# Mutations in a minibinder designed against a bacterial universal stress protein

The target was a bacterial universal stress protein, and the binder was a 64-residue minibinder.

Target sequence: MSDILIVGVHNPAHVSRTVDFAVSQAKKSGAELHFVQVIEWSPYSFHTAEELAERHKRRDQEIERALAIVKPIADKVNASGGTATCEVRHGHAGEILCEIAKNKKATQIVIGRTGSSSLTQRLLGGLAITLAQISPVPLTIVP

Starting binder sequence: GIENFNPKERKQFYKFVYDLMNEYFKLETLEEKKEFFEKFGKKVPEKFRDFFEAFKEKELKAAQ

Folding the sequences together gives this model.
């Protein structure tokens, strides 16, 4: 039974280093890769039920746009002889990655050191800090 | 509305909205949505009831 690595792909500027590391690790171990992009949103943006319902109406379009980014990454791995899948979710990235890791019985979560946010002056992004506290499996943070 | 909540109530409201979205946005079928609203609705604090019922009404109408 092959290991599965959950790979979080959130920061376009960092995604290639994270993906390259995960691909290298998967080649060494024979692991499968599952690439995940989480569309984060803030509950602070929604003060009425109507606003929340309007966000839900846009859900499918947001997923389609994110898949257009993440699916080519998986396709490239598969074309090069690896085994990769991908998924797009809405929610809190740390919680969603942990949920996916549990459901797929993944052996590791791999993420970049900094997220896609404006937190570039920090050593660790919010996702990395959160996963260091809550990950149910080994966590790899790629510089 | 939310403008009448103190800071503690606002934190509770935003957690309530966050939990609602995380569970609800992954559902696909009308049956799943109805079941969710019944189960989740049992735990909704009274002060957020109006928000919850308005959201439920809009979503179930849209899903028909």
């Amino acid at each position: 039974m092959s290991d599965i690595l959950i790979v979080g792909v959130h920061n376009p500027a960092h995604v290639s280093r994270t993906v390259d590391f995960a691909v290298s690790q998967a080649k060494k171990s024979g692991a499968e890769l599952h690439f995940v992009q989480v569309i984060e949103w803030s509950p602070y943006s929604f003060h009425t039920a109507e606003e929340l319902a309007e966000r839900h109406k846009r859900r499918d379009q947001e997923i389609e746009r994110a898949l257009a980014i993440v699916k080519p990454i998986a396709d490239k791995v598969n074309a090069s002889g690896g085994t990769a899948t991908c998924e797009v979710r809405h929610g809190h990235a740390g919680e969603i990655l942990c949920e996916i890791a549990k459901n797929k019985k993944a052996t590791q979560i791999v993420i970049g050191r900094t997220g896609s946010s404006s937190l570039t002056q920090r050593l660790l992004g919010g996702l990395a800090i959160t996963l260091a506290q809550i990950s149910p499996v080994p966590l790899t943070i790629v510089p | 509305g939310i403008e009448n909540f103190n800071p503690k109530e606002r934190k509770q409201f935003y957690k309530f909205v966050y939990d609602l979205m995380n569970e609800y946005f992954k559902l696909e079928t009308l049956e799943e949505k109805k079941e969710f609203f019944e189960k989740f609705g049992k735990k909704v604090p009274e002060k957020f009831r109006d928000f919850f019922e308005a959201f439920k009404e809009k979503e179930l109408k849209a899903a028909q």

The site on the target comprised an aromatic-rich loop (W41 to T48), the following helix (including A49, L52, A53, H56 and R59) and a second segment from R89 to E95. The binder faced it mainly with helices 1 and 3. All structures and binding effects described here were computed rather than measured. Each candidate was compared with the parent sequence, the best design at that point.

## 1. M21→R

M21, in binder helix 1, rested against target W41. Incorporating M21→R was predicted to reduce affinity sharply. No reliable bound model emerged, possibly because a charge was poorly tolerated at this position beside the indole ring.

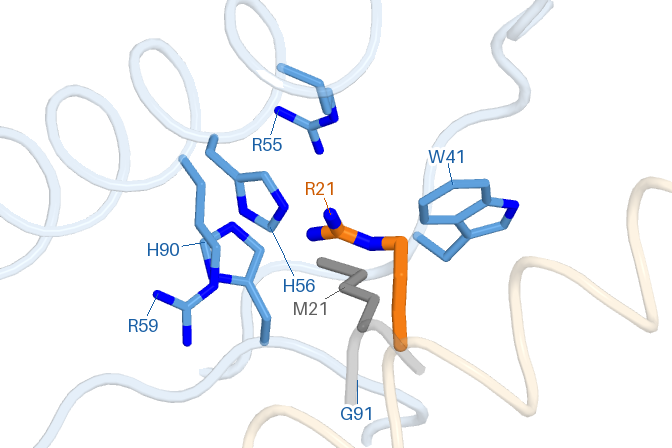
M21→R near target W41, R55 and H56, with the old side chain in gray, the new one in orange and target residues in blue. Dashes in these pictures mark polar contacts in a single prediction; the text counts only contacts that most of the models share.

## 2. F25→K

F25 of binder helix 1 contacted target L52, R55, H56 and R59, and its backbone hydrogen-bonded to R59. Under F25→K, the modelled interaction was strongly disfavoured. The binder could not be placed with confidence. Lysine probably sacrificed the ring's packing while bringing positive charge toward two arginines.

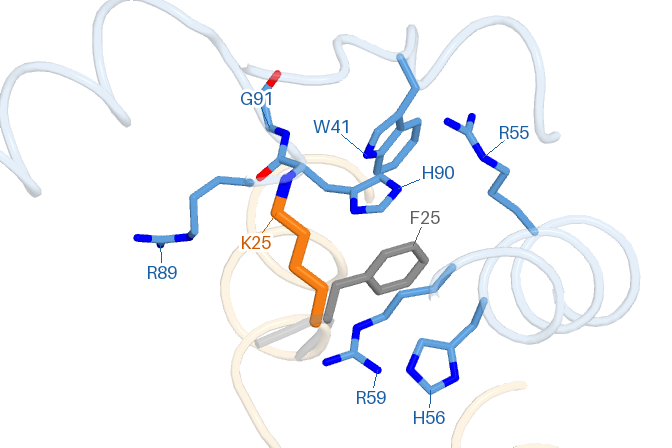
F25→K, overlaid on the parent pose, with target R55, H56 and R59.

## 3. V17→W

Binder V17, also in helix 1, touched target P43. Taken alone, V17→W was expected to bind far less tightly than the parent sequence. Its contacts could not be assigned, but tryptophan was plausibly too large for the space beside the target loop.

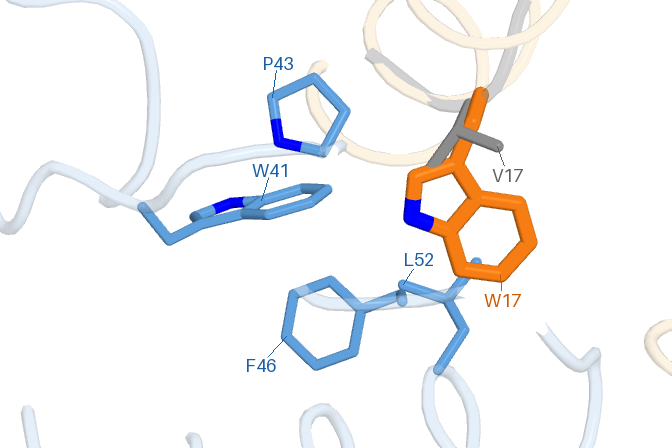
V17→W, overlaid on the parent pose, with target W41, P43, F46 and L52.

## 4. E59→M

E59, in binder helix 3, lay against target H56 and hydrogen-bonded to it. With E59→M, the binder was predicted to bind more tightly, and the mutation was carried forward. Methionine gave up the hydrogen bond but touched both A53 and H56, suggesting that nonpolar coverage of the target helix was worth more. Elsewhere, binder Y18, M21 and K26 gained contacts with target W41, R55 and R89, respectively, while F25 lost target L52.

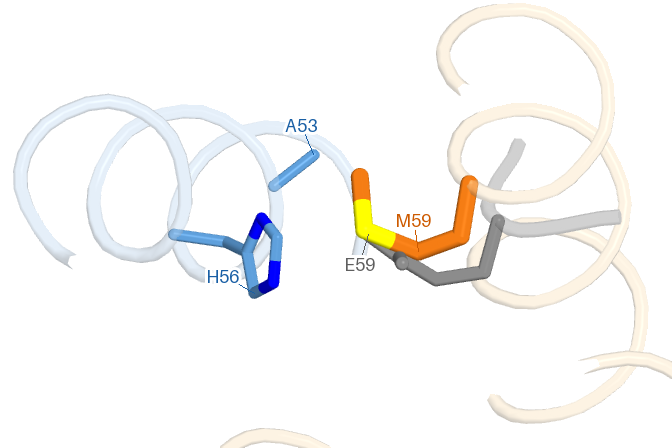
E59→M with target A53 and H56.

## 5. M59→R

The binder's new M59 spanned target A53 and H56. Incorporating M59→R greatly reduced the predicted affinity. No dependable complex was obtained. Arginine probably suited the small nonpolar A53 poorly and may have been repelled by arginines on the same target helix.

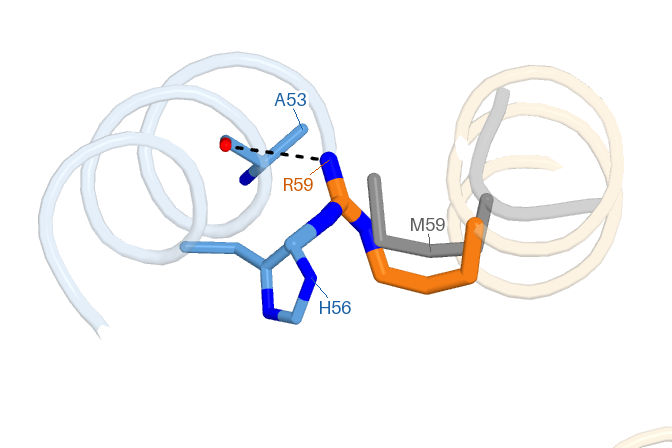
M59→R with target A53 and H56.

## 6. M21→P

In the parent sequence, M21 now touched target W41, L52 and R55. Under M21→P, binding was computed to be heavily disfavoured. The bound arrangement was uncertain. Proline lacks a backbone amide hydrogen and likely distorted helix 1, besides removing methionine's reach.

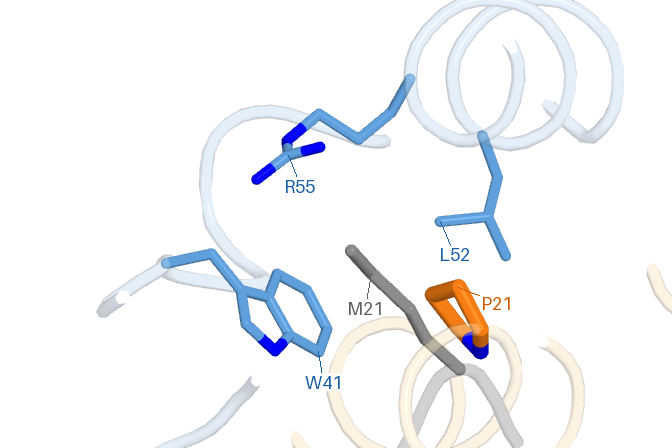
M21→P, overlaid on the parent pose, with target W41, L52 and R55.

## 7. A54→Y

A54, in binder helix 3, only grazed target A49. On its own, A54→Y was expected to bind much less tightly than the parent sequence. No convincing placement was found. The helices may have approached too closely here to admit an aromatic ring.

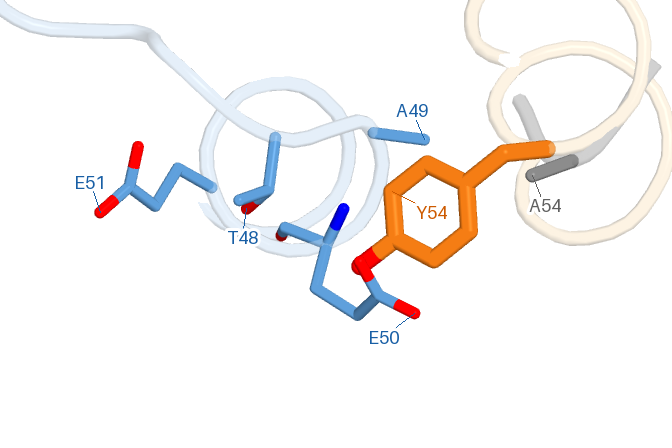
A54→Y, overlaid on the parent pose, with target T48, A49, E50 and E51.

## 8. K58→I

K58 of binder helix 3 contacted target E50 and A53, forming a salt bridge with E50. With K58→I, predicted binding was much tighter, and the mutation joined E59→M in the parent sequence. Isoleucine lost the salt bridge but kept both neighbours and added target A49. A nonpolar side chain against two alanines probably outweighed an ion pair competing with water. Binder M21 also exchanged target R55 for H56, while target W41 gained binder F25 and lost V17.

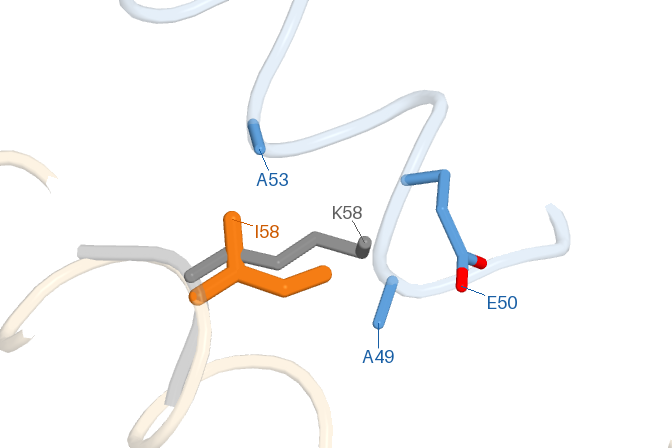
K58→I with target A49, E50 and A53.

## 9. F55→G

F55, in binder helix 3, covered target L52 and A53. Incorporating F55→G was predicted to lower affinity substantially. No trustworthy bound structure resulted. Glycine presumably left this hydrophobic patch uncovered and made the binder helix less stable.

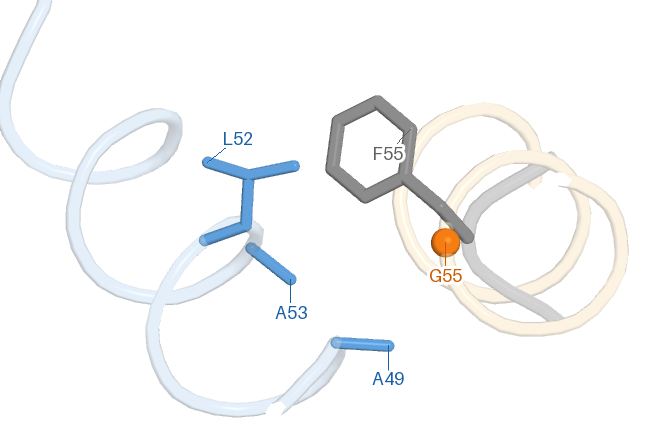
F55→G with target A49, L52 and A53.

## 10. Y14→L

Y14 of binder helix 1 lay against target P43, Y44 and H47, hydrogen-bonding to H47. Under Y14→L, the computed interaction was disfavoured. Leucine retained P43 and Y44 but lost H47 entirely, and binder Y18 parted from target G91. The shorter side chain, lacking a hydroxyl, apparently replaced only part of tyrosine's role.

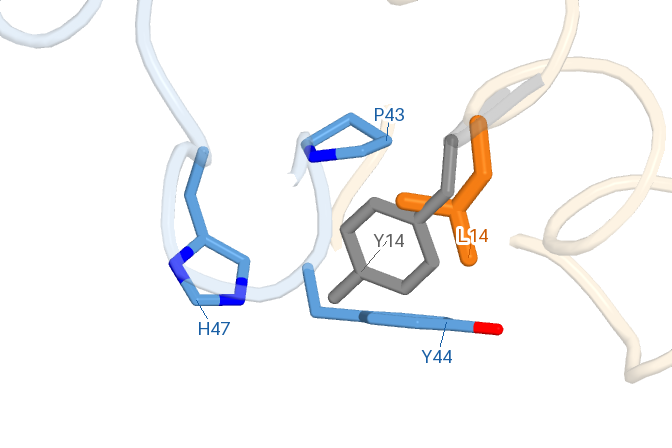
Y14→L with target P43, Y44 and H47.

## 11. F51→Y

F51, in binder helix 3, touched target T48, A49 and L52. Taken alone, F51→Y was expected to bind less tightly than the parent sequence. Tyrosine hydrogen-bonded to the target backbone at F46 and T48 and traded L52 for H47, while several helix 1 contacts rearranged. The new bonds may not have repaid the cost of desolvating the hydroxyl and leaving L52.

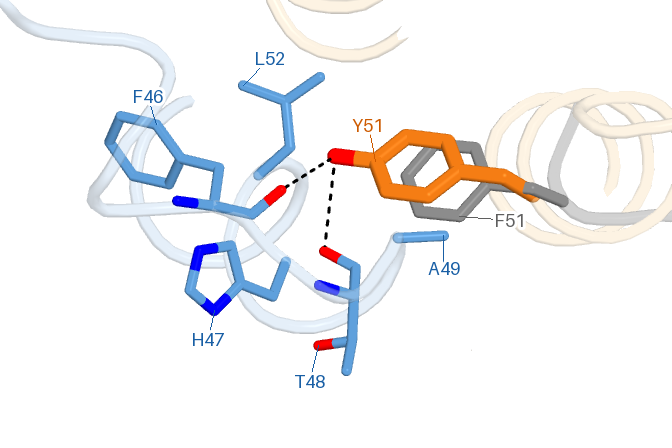
F51→Y with target F46, H47, T48, A49 and L52.

## 12. M21→F

Binder M21 sat among target W41, L52 and H56. With M21→F, modelled binding was far looser. Phenylalanine kept W41 and L52 and touched H90 instead of H56. Binder Y14 and Y18 lost their hydrogen bonds to target H47 and H92, suggesting that the rigid ring displaced helix 1 where flexible methionine had fitted.

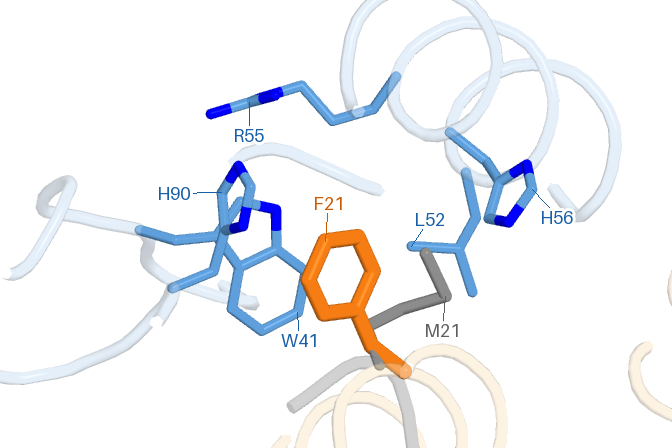
M21→F with target W41, L52, H56 and H90.

## 13. F25→N

Binder F25 was by now surrounded by target W41, R55, H56, R59 and H90. Incorporating F25→N caused a large drop in predicted affinity. Asparagine kept the R59 contact and backbone hydrogen bond and added a hydrogen bond to H56, but lost the other packing. As with lysine, a polar group seemed unable to replace the broad aromatic surface.

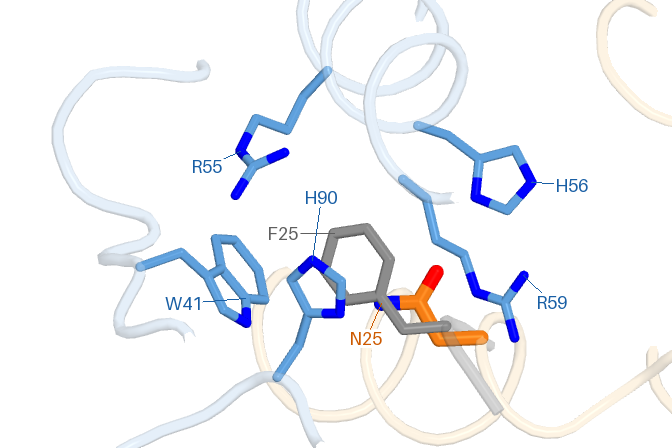
F25→N with target W41, R55, H56, R59 and H90.

## 14. N22→P

N22, in binder helix 1, touched target W41 and hydrogen-bonded to it. Under N22→P, association was predicted to be strongly disfavoured. The complex could not be modelled reliably. Proline could not supply the same hydrogen bond and probably also kinked the helix.

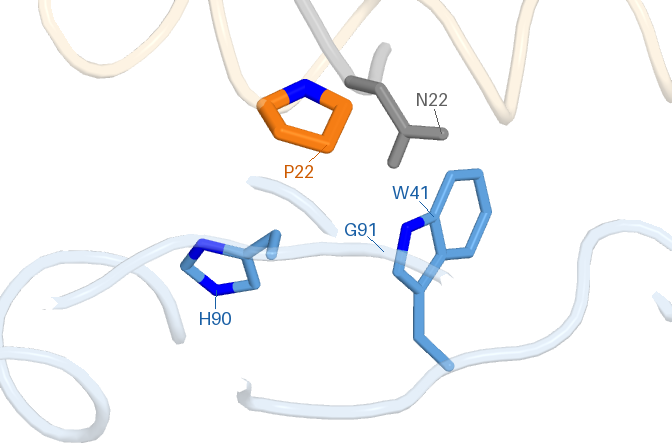
N22→P, overlaid on the parent pose, with target W41, H90 and G91.

## 15. Y18→E

Y18 of binder helix 1 bridged target W41, P43, G91 and H92, hydrogen-bonding to the H92 backbone. By itself, Y18→E was expected to bind far more weakly than the parent sequence. Its position on the target remained unresolved. Glutamate lacked the ring's surface and may have been repelled by target E95.

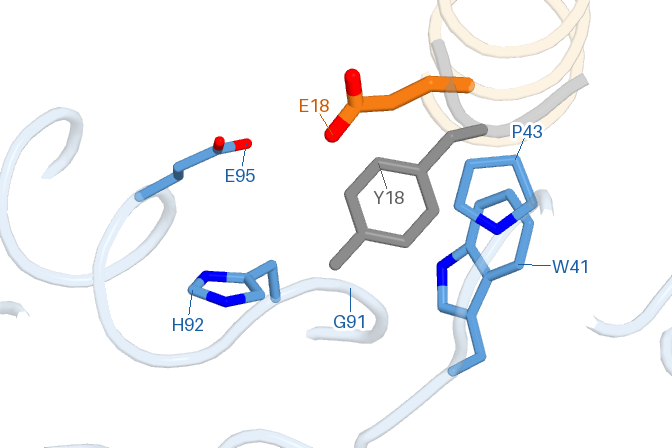
Y18→E with target W41, P43, H92 and E95.

## 16. F51→V

Binder F51 rested on target T48, A49 and L52. With F51→V, computed binding was much looser. No credible bound geometry emerged. Valine was probably too short to fill this space, and its β-branching is unfavourable in helices.

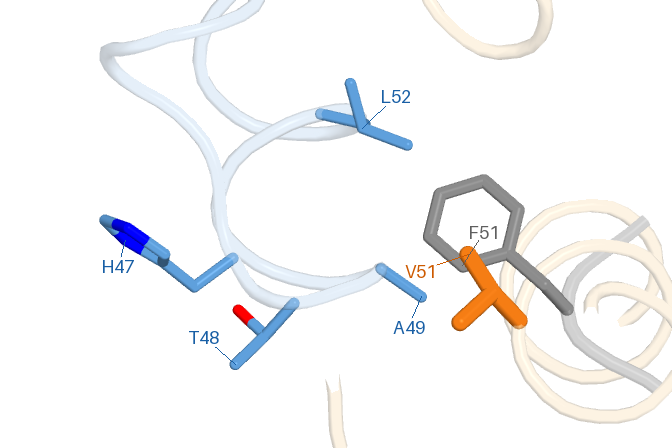
F51→V with target T48, A49 and L52.

## 17. F55→Y

The ring of binder F55 lay over target L52 and A53. Incorporating F55→Y was predicted to reduce affinity greatly. Tyrosine kept both contacts, and binder V17 gained target W41, so the contacts did not explain the loss. Burial of an unpaired hydroxyl was one possible cause.

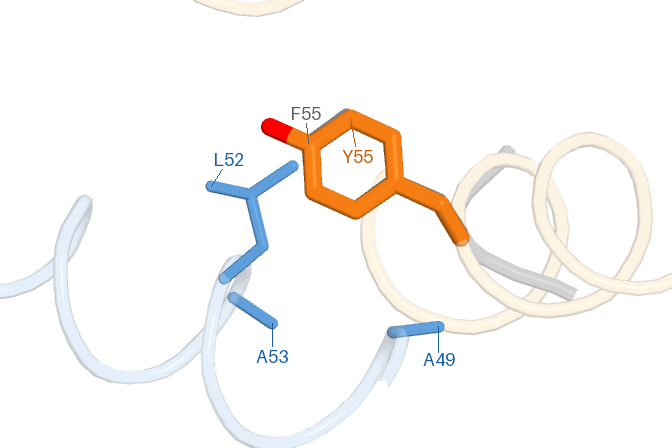
F55→Y with target A49, L52 and A53.

## 18. M59→I

Binder M59 contacted target A53 and H56. Under M59→I, the modelled interaction was heavily disfavoured. Isoleucine kept both partners, but binder M21 and F25 lost target H56, and Y14 lost its hydrogen bond to target H47. Binder V17 gained target W41, and Y24 formed a hydrogen bond to H56. The branched side chain may have changed how the binder was seated, implying that hydrophobicity alone was insufficient.

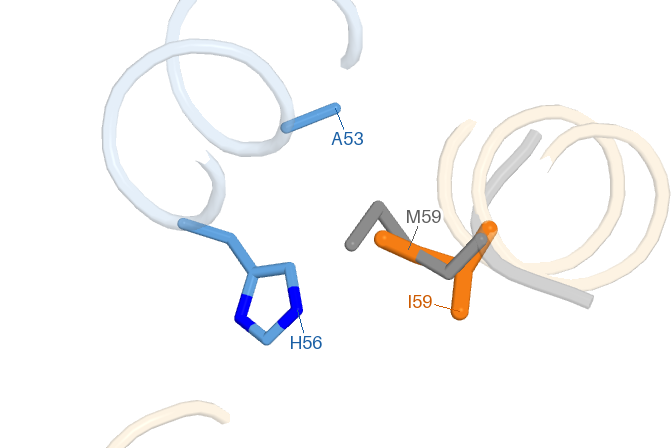
M59→I with target A53 and H56.

## 19. Y18→F

Binder Y18 lay among target W41, P43, G91 and H92, with a hydrogen bond to the H92 backbone. Taken alone, Y18→F was expected to bind far less tightly than the parent sequence. Phenylalanine lost that bond and touched target E95 in place of G91. Target W41 also lost its hydrogen bond to binder N22 and its contact with F25, and binder K26 left target R89. The hydroxyl therefore appeared to anchor this part of helix 1.

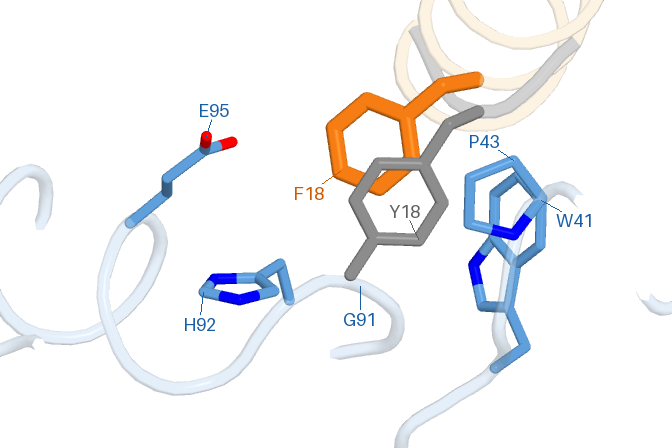
Y18→F with target W41, P43, G91, H92 and E95.

## Final design and preferences of the target

The best design carried E59→M/K58→I. It was predicted to bind far better than the starting sequence, and its interface was modelled with confidence.

Final binder sequence: GIENFNPKERKQFYKFVYDLMNEYFKLETLEEKKEFFEKFGKKVPEKFRDFFEAFKEIMLKAAQ

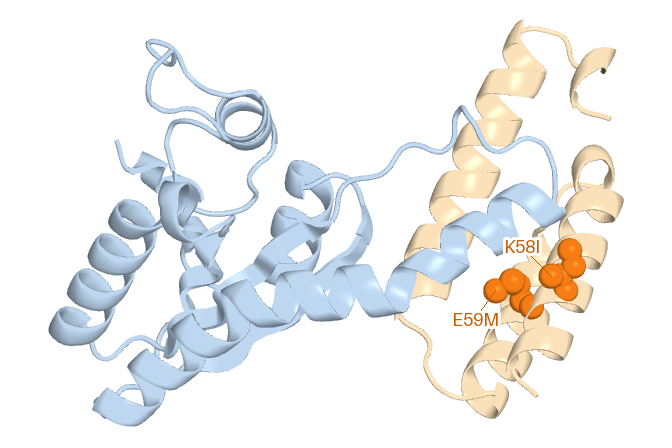
The final complex, with the target in pale blue, the binder in pale orange and the side chains of binder I58 and M59 as orange spheres.

On binder helix 1, the predictions favoured tyrosines at 14 and 18, which combined ring packing with hydrogen bonds to target H47 and the H92 backbone. Around target W41, P43 and H56, they favoured compact V17, flexible M21 and aromatic F25. Binder N22 supplied another hydrogen bond, although it was compared only with proline.

On helix 3, they favoured a nonpolar face along target A49, L52, A53 and H56: phenylalanines at 51 and 55, isoleucine at 58 and unbranched methionine at 59, even at the cost of a salt bridge and a hydrogen bond. They argued against proline in helix 1, large rings at 17, 21 or 54, smaller side chains or added hydroxyls at 51 and 55, and the charged residues tried at 18, 21, 25 and 59.